The target is the transcription antitermination protein NusB from Alphaproteobacteria.

Target sequence: MTSPKPDKPEETGRERSAARLAAVQALYEMDMVGAKANSVLEEFLLNRWRKADSSETSLRDSDGNPENAAEPLVEPDKEWLSELVHGVTKRHLELDSLIEPALKGDLTLERLESLIRVILRAGAYELSTKRNIPAAVVINEYLDVAHAFFEGNEPNLVNGVLDKVAHEIRKD

Starting binder sequence: MSEEERREKEKELKELMPEADYYLGDFAARVVKGAIANGKDVKELVRLVKLLLIINKIFKREMKFP

Predicted structure:
Amino acid sequence: MTSPKPDKPEETGRERSAARLAAVQALYEMDMVGAKANSVLEEFLLNRWRKADSSETSLRDSDGNPENAAEPLVEPDKEWLSELVHGVTKRHLELDSLIEPALKGDLTLERLESLIRVILRAGAYELSTKRNIPAAVVINEYLDVAHAFFEGNEPNLVNGVLDKVAHEIRKD
Amino acid sequence: MSEEERREKEKELKELMPEADYYLGDFAARVVKGAIANGKDVKELVRLVKLLLIINKIFKREMKFP
């Protein structure tokens, strides 16, 4: 028997958008603290989010402590989160080589704020490895991440750089 | 960074930490300690704590999604 119904991309989209935001936070924490990816992911996965199917926990008749249960959250897709963090970490030099030429002439990666650098690396990673996702969709996701943290010109920088990277690596 | 700006950021960090401890438990303090050990200055620490709180509000119990 095949699965009951084909999944619609929209249903997993919120979990993947949450995973992108969580991955950016994890990567930023690694840069700030100098921690390894596995250490940061363990703390995120064990103590910060429940499984996407946590309704099983609620339905299993816990001892009636609903006040101690986690409030409903948009749970990150755990596999997507783990892949983004590990993939960006493993390939960060390659990703930097894609990003650096896309910066305007007087900007370097070292001069960018750490969080912007992380967003650019995650976006470039996804553009290069998730070719089944349209470039515009990937770019918009990381624009949304940039807008969550910045009110100035930073989202415009992210858009311009990722657009150039996409044109370079997804050209036919 | 001027000495006055550094003092202002130190005060800001001190004011943020009770909120961070409330929502994040000892996680925020451990991350700040790690960032200090990694040579981050107080301006970077303030940004770090603010970002942890923003993400927590988006994904955790303080924000309800429809």
């Amino acid at each position: 028997m095949t699965s009951p119904k084909p999944d619609k991309p929209e249903e997993t989209g919120r979990e993947r958008s949450a995973a992108r935001l969580a991955a950016v936070q994890a990567l930023y924490e690694m840069d700030m603290v100098g921690a390894k990816a596995n250490s940061v992911l363990e703390e995120f996965l064990l103590n910060r989010w429940r499984k996407a199917d946590s309704s099983e926990t609620s339905l299993r008749d816990s001892d009636g402590n609903p006040e101690n249960a986690a409030e409903p959250l948009v749970e990150p897709d755990k596999e997507w989160l783990s892949e983004l963090v590990h993939g960006v970490t493993k390939r960060h030099l390659e990703l930097d080589s894609l990003i650096e030429p896309a910066l305007k002439g007087d900007l370097t990666l070292e001069r960018l704020e750490s969080l912007i650098r992380v967003i650019l690396r995650a976006g470039a990673y996804e553009l290069s490895t998730k070719r089944n996702i349209p470039a515009a969709v990937v770019i918009n996701e990381y624009l949304d991440v940039a807008h969550a943290f910045f009110e100035g010109n930073e989202p415009n920088l992210v858009n311009g750089v990722l657009d150039k990277v996409a044109h370079e690596i997804r050209k036919d | 960074m001027s000495e006055e700006e550094r003092r202002e950021k130190e005060k800001e960090l001190k004011e943020l930490m009770p909120e961070a401890d409330y929502y994040l438990g000892d996680f925020a303090a451990r991350v700040v300690k790690g960032a200090i050990a990694n040579g981050k200055d107080v301006k970077e620490l303030v940004r770090l704590v603010k970002l942890l709180l923003i993400i927590n509000k988006i994904f955790k119990r303080e924000m309800k999604f429809p």

Every structure and outcome here is computed, so each verdict reflects a prediction about the interface and not a laboratory measurement.

Q: The starting binder is the first working design, the one to beat. What happens with leucine in place of its Phe27?

A: The modelled interface holds about level. In the binder's second helix, Phe27 lies against target Glu29, Glu43 and Arg48, whereas leucine only grazes Arg48. The binder shifts, bringing its Glu44 against target Met32 and its Arg47 against target Tyr28, which may offset the loss. Phe27 stays.

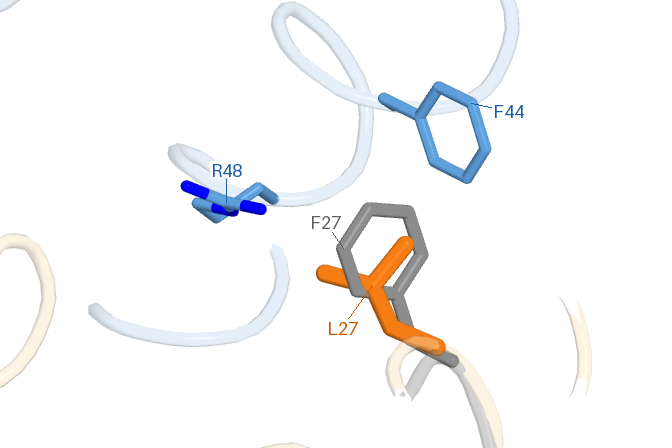
Leucine (orange) in place of Phe27 (gray) near target Phe44 and Arg48 (blue), with the old binder overlaid on the new pose. Only one of the repeated predictions is pictured each time, with dashes for its possible hydrogen bonds; a bond that most other predictions lack is treated as absent in the text.

Q: How does the binder fare with methionine in place of Leu48?

A: There is little change in the modelled interface. Leu48, in the third helix, rests on target Tyr28 and Met32. Methionine is also hydrophobic and might fill the same role, but this mutant cannot be placed reliably on the target. It is not kept.

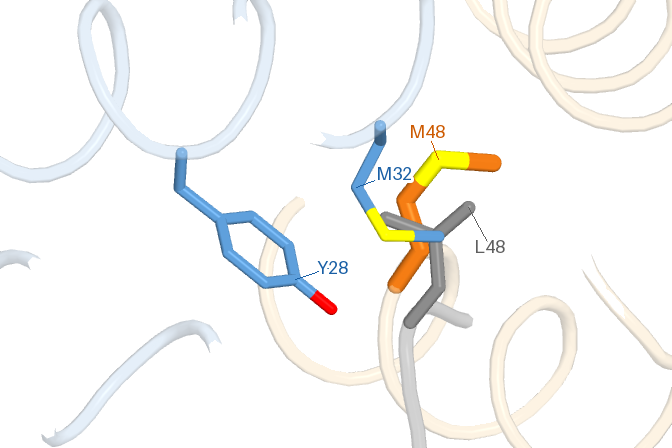
Methionine in place of Leu48, beside target Tyr28 and Met32.

Q: What about glycine in place of binder Asn38?

A: The modelled interface deteriorates. From the second helix, Asn38 hydrogen-bonds to the target backbone at Asp31 and Met32 and leans on target Val33. Glycine has no side chain to do this, a plausible cause, although the mutant's pose is uncertain.

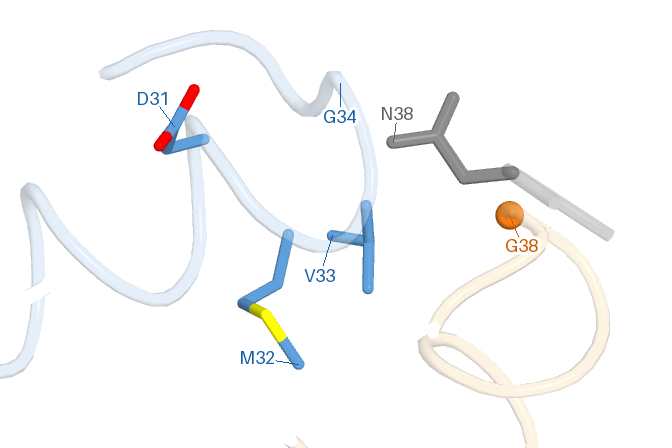
Glycine in place of Asn38, with target Asp31 through Gly34.

Q: What does histidine in place of binder Leu48 do?

A: It makes the modelled interface deteriorate. No dependable pose emerges, but a rigid, polar ring may suit the greasy surface of target Tyr28 and Met32 less well than leucine or methionine does.

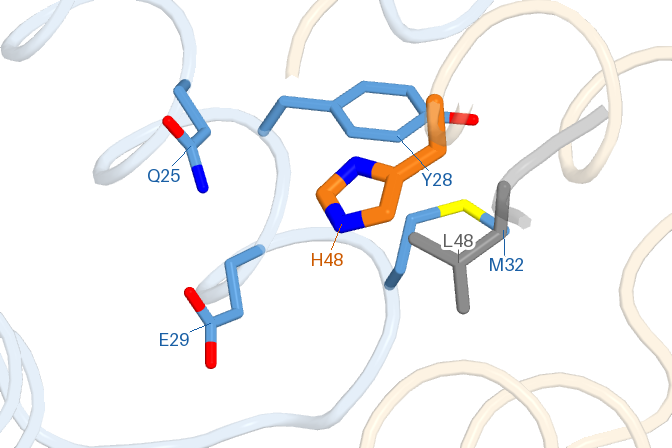
Histidine in place of Leu48, near target Gln25, Tyr28, Glu29 and Met32.

Q: Suppose the binder has tyrosine in place of Lys40 and tryptophan in place of Lys60?

A: With this pair, the modelled interface deteriorates. Lys40 reaches from a loop to target Met32, while Lys60 in the third helix just brushes target Leu73. Both edits trade a flexible, charged side chain for a bulky ring. Their new contacts are unclear, and neither can be blamed alone.

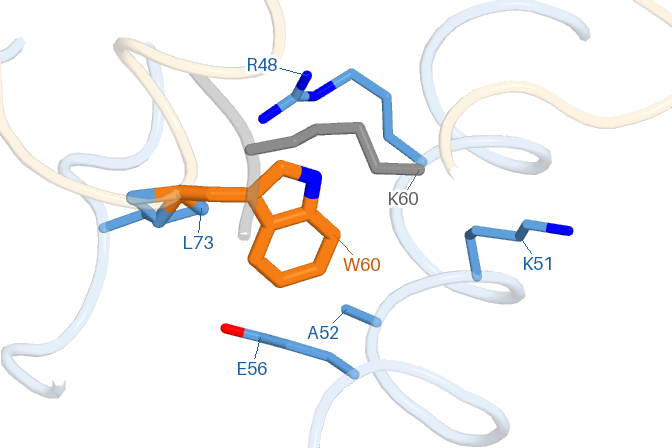
Tryptophan in place of Lys60, near target Arg48, Ala52 and Leu73.

Q: What comes of lysine in place of binder Glu44, together with leucine in place of Ile55?

A: The modelled interface deteriorates in this mutant. Both sites lie in the third helix, where Glu44 skims target Met32 and Ile55 sits against target Gln25 and Phe149. The reversed charge or the altered branching could be responsible, and there is no trustworthy pose to help decide.

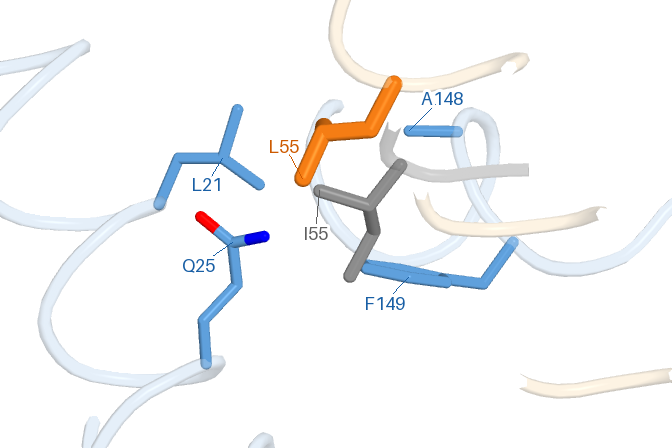
Leucine in place of Ile55, among target Leu21, Gln25, Ala148 and Phe149.

Q: How does valine in place of binder Leu51 turn out?

A: The modelled interface improves. Leu51, in the third helix, contacts target Tyr28, Leu115 and Phe149. Valine keeps both aromatic partners and gives up Leu115. No added contact explains the gain, though a shorter hydrophobic side chain may fit more easily against the two rings. This mutant becomes the working design.

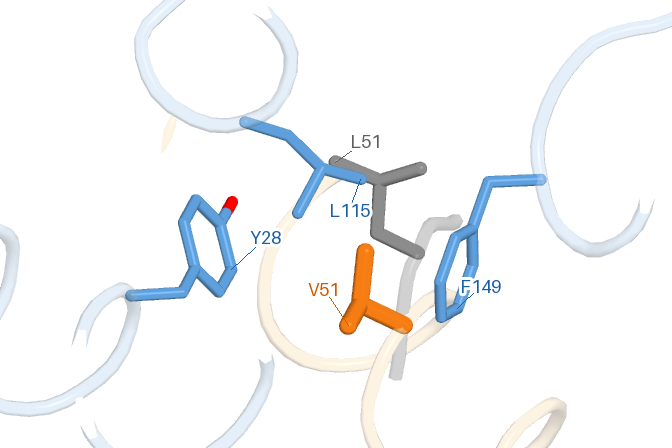
Valine in place of Leu51, with target Tyr28, Leu115 and Phe149.

Q: What is the effect of tyrosine in place of binder Asn38?

A: The modelled interface deteriorates sharply. In the working design, Asn38 hydrogen-bonds to the backbone of target Met32 and touches target Val33. A large ring probably cannot stand in for a small amide so near the target's main chain, though the mutant's placement is unresolved.

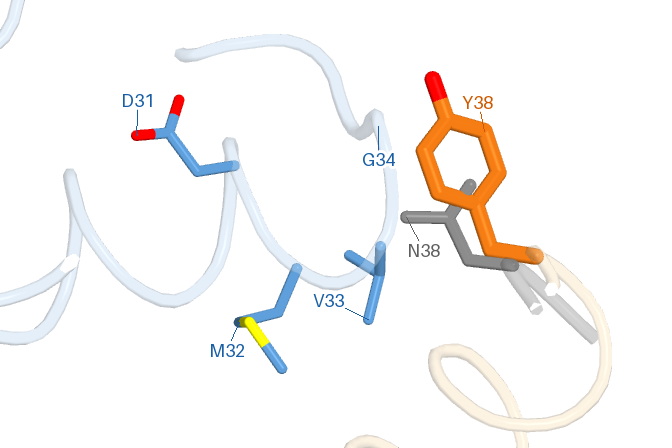
Tyrosine in place of Asn38, alongside target Asp31 through Gly34.

Q: And tryptophan in place of binder Arg61?

A: Here the modelled interface deteriorates. Arg61, in the loop after the third helix, makes only glancing contact with target Asn68. Tryptophan settles against target Phe44 and Trp49, the pose moves, and binder Val31 meets target Glu29. Accommodating the ring may cost more in overall fit than these contacts return.

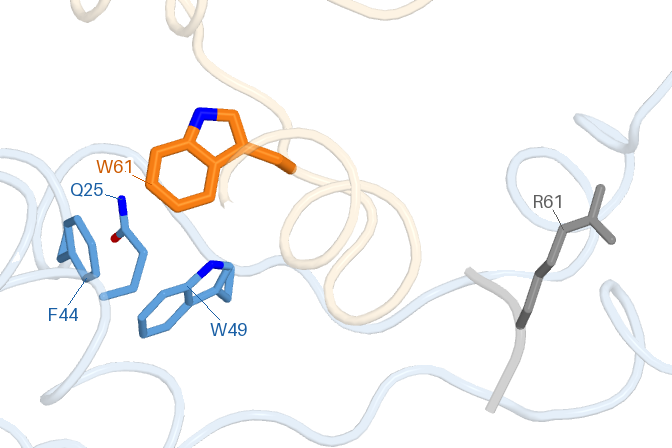
Tryptophan in place of Arg61 near target Gln25, Phe44 and Trp49, with the old binder overlaid on the new pose.

Q: What happens with glycine in place of binder Arg61?

A: The modelled interface improves greatly. Glycine itself only skims target Asn68, Ala70, Glu71 and Pro72. Elsewhere, binder Phe59 gains a backbone-to-backbone hydrogen bond with target Leu73, binder Phe65 comes to rest on that same leucine, and the backbone of binder Leu48 hydrogen-bonds to target Tyr28. Glycine's small size and backbone freedom probably let the surrounding chain seat better. The edit joins Val51 in the working design.

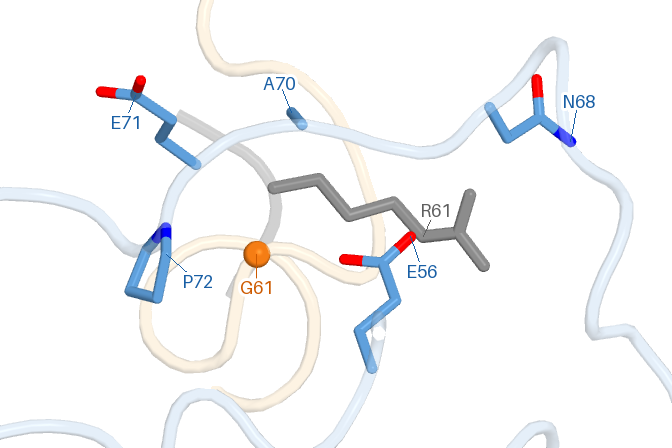
Glycine in place of Arg61, near target Asn68, Ala70, Glu71 and Pro72.

Q: How does the binder respond to phenylalanine in place of Leu24 and tyrosine in place of Phe27?

A: The modelled interface is essentially unchanged. Position 24, in the first helix, has no consistent target contact either way. Phe27 touches target Arg48, whereas tyrosine lies on target Glu29 and Glu43 and hydrogen-bonds to Glu29. Binder Arg47 gains a hydrogen bond to the backbone of target Phe149, but binder Pro66 leaves target His147 and Ala148, and binder Lys40 nears the like-charged target Arg117. Gains and losses may cancel, and the pair is not adopted.

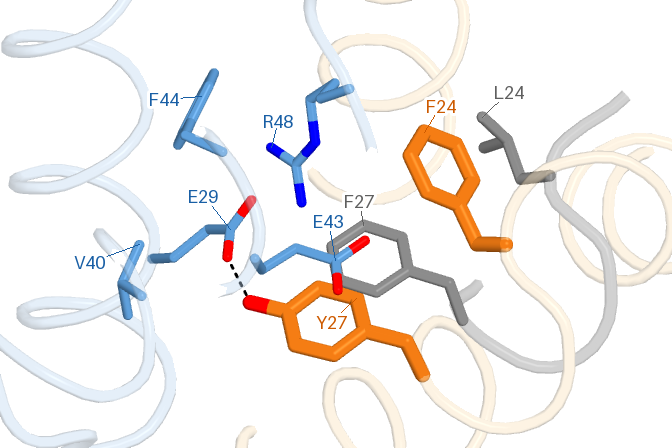
Tyrosine in place of Phe27 and phenylalanine in place of Leu24, with target Glu29, Glu43 and Arg48.

Q: What about tyrosine in place of binder Glu44, with serine in place of Phe65?

A: The modelled interface deteriorates severely, leaving no reliable pose. Glu44 only brushes target Tyr28 and Met32, but Phe65, in the binder's tail, nestles among target Ser17, Leu21, Leu73, Asp144, Val145 and Ala148. Losing that ring seems the likelier cause, although the edits are not tested separately.

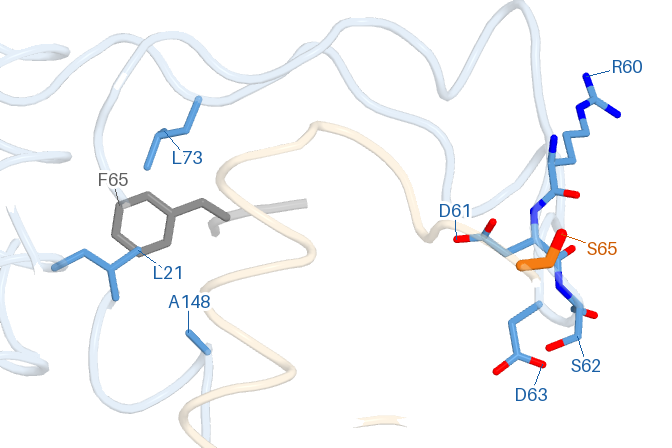
Serine in place of Phe65, overlaid on the earlier design's pose near target Leu21, Leu73 and Ala148.

Q: What follows from tyrosine in place of binder Lys57 and arginine in place of Phe65?

A: A steep deterioration of the modelled interface follows, and the pose is uncertain. Lys57, in the third helix, has no lasting target contact, while arginine brings a charge to the largely hydrophobic site of Phe65. Both mutants lacking that ring fare badly, which suggests it matters, though each carries a second edit.

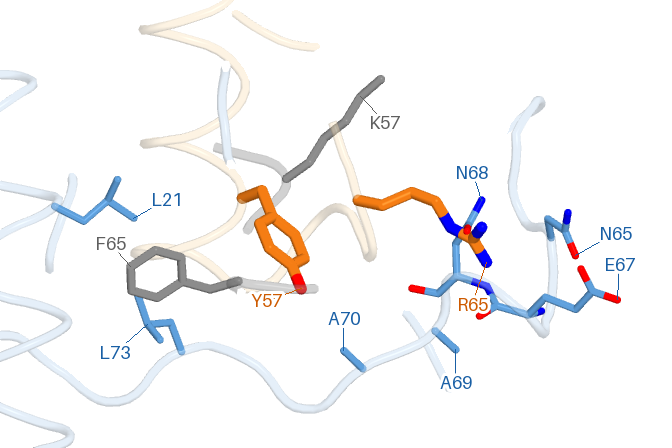
Arginine in place of Phe65 and tyrosine in place of Lys57, overlaid on the earlier design's pose near target Leu21, Asn68 and Leu73.

Q: What does tryptophan in place of binder Ile54 do?

A: The modelled interface deteriorates markedly. Ile54, in the third helix, leans on target Phe149. Tryptophan keeps that contact and adds target Ala148, but the backbone hydrogen bond between binder Phe59 and target Leu73 disappears. The extra bulk may keep the end of the helix from seating.

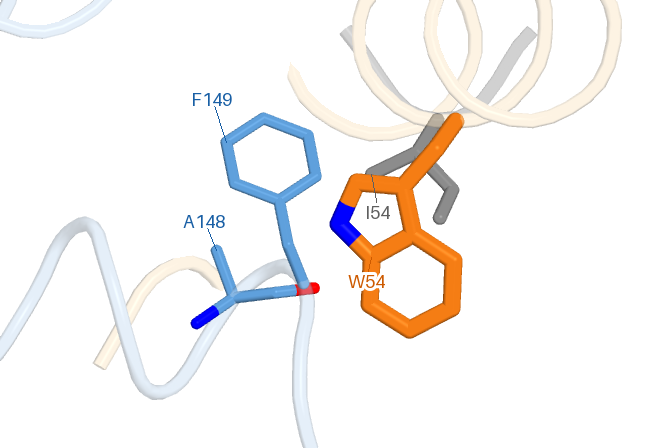
Tryptophan in place of Ile54, beside target Ala148 and Phe149.

Q: Suppose the binder carries histidine in place of Tyr23 and glutamate in place of Ile55?

A: Then the modelled interface deteriorates. Neither residue at position 23, in the first helix, steadily meets the target. Glutamate retains isoleucine's contacts with target Gln25 and Phe149, adding a hydrogen bond to Gln25 and a salt bridge with target Arg48. Despite a few other new contacts, binder Asn38 and Phe59 lose their hydrogen bonds to target Asp31 and Leu73, respectively. Partly burying a charge may be costly, but the edit at 23 could also contribute.

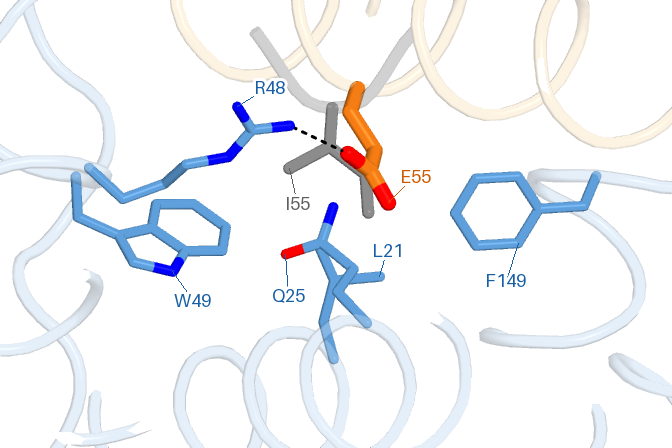
Glutamate in place of Ile55, among target Gln25, Arg48 and Phe149.

Q: How does isoleucine in place of binder Asn38 fare?

A: The modelled interface deteriorates. Isoleucine still touches target Val33 but loses the hydrogen bonds to the backbone of target Asp31 and Met32. Taken with the glycine and tyrosine mutants, this suggests that the site favors a compact hydrogen-bonding side chain.

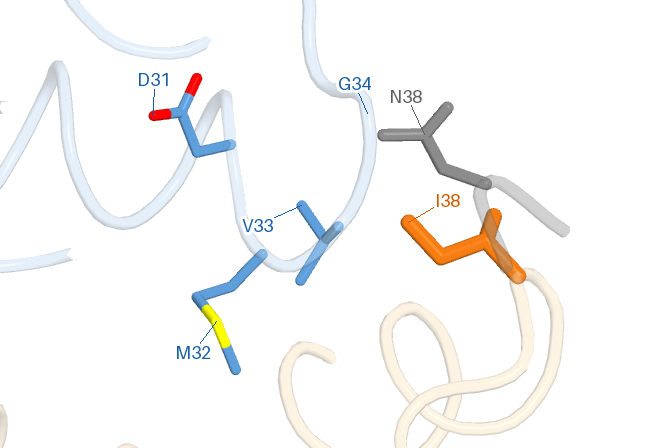
Isoleucine in place of Asn38, next to target Asp31 through Gly34.

Q: What comes of tyrosine in place of binder Phe27, together with valine in place of Ile55?

A: Together they improve the modelled interface. Tyrosine exchanges contact with target Arg48 for target Glu29 and Glu43, and hydrogen-bonds to Glu29, a natural partner for its hydroxyl. Valine keeps target Gln25 and Phe149 and adds Leu21. Tyr27 brings no net gain in its earlier pairing, but valine is never tried alone, so the credit belongs to the pair. Both enter the working design.

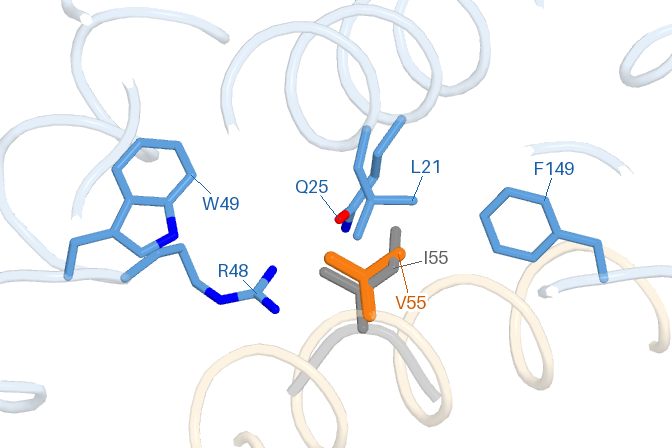
Valine in place of Ile55, with target Leu21, Gln25 and Phe149.

Q: What is the effect of threonine in place of binder Arg30?

A: The modelled interface stays much as it is. Arg30, in the second helix, only grazes target Glu43 in the working design, and threonine makes no regular contact, so there is apparently little to lose. Arg30 remains.

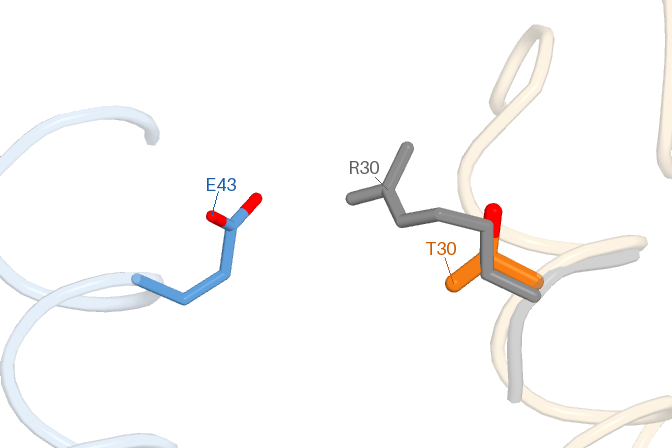
Threonine in place of Arg30, with target Glu43.

Q: And histidine in place of binder Lys40?

A: No clear change appears in the modelled interface. Histidine rests on target Met32, as lysine does, and adds a hydrogen bond to its backbone. Nearby, binder Asn38 trades its bond to the backbone of target Asp31 for one to Val33 and loses its packing against Met32, while binder Val51 reaches target Leu115. The exchange seems about even, and Lys40 stays.

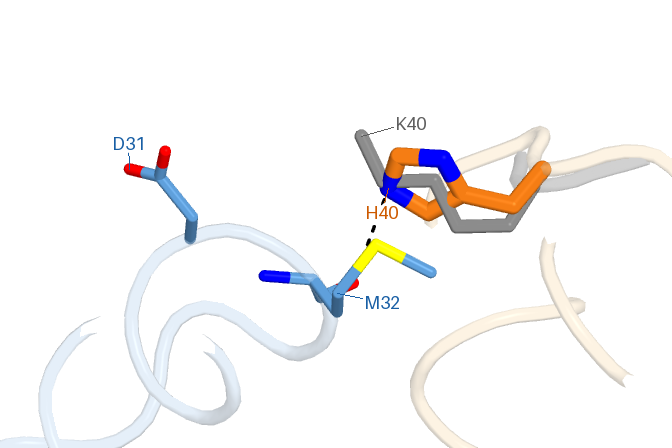
Histidine in place of Lys40, beside target Asp31 and Met32.

The best design overall carries tyrosine in place of Phe27, valine in place of Leu51, valine in place of Ile55 and glycine in place of Arg61. Its modelled interface is greatly improved over the start and is predicted with confidence.

Final binder sequence: MSEEERREKEKELKELMPEADYYLGDYAARVVKGAIANGKDVKELVRLVKVLLIVNKIFKGEMKFP

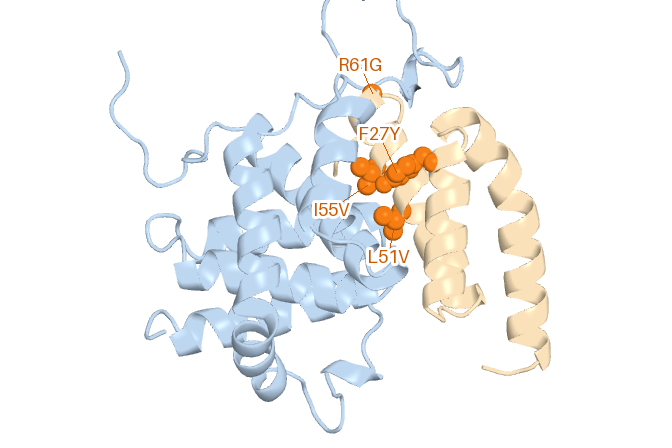
The final complex, with the target in pale blue, the binder in pale orange and the side chains that differ from the start as orange spheres.

Against NusB, the predictions favor a third helix with modestly sized hydrophobic side chains: binder Leu48, Val51, Ile54, Val55 and Ile58 cover target Leu21, Gln25, Tyr28, Met32 and Phe149. Beyond them, they favor glycine at binder position 61, flanked by the aromatic Phe59 and Phe65, which both meet target Leu21 and Leu73. Polar contacts complete the modelled interface, with binder Asn38 bonding to the backbone of target Asp31 and Met32, binder Tyr27 to target Glu29, and binder Arg47 forming a salt bridge with target Glu113.

Binder positions 30 and 40 tolerate the single edits tried there. The predictions disfavor replacing Asn38, histidine at 48, and tryptophan at 54 or 61. On the less certain evidence of paired edits, they also disfavor a charge at 55 and the loss of Phe65.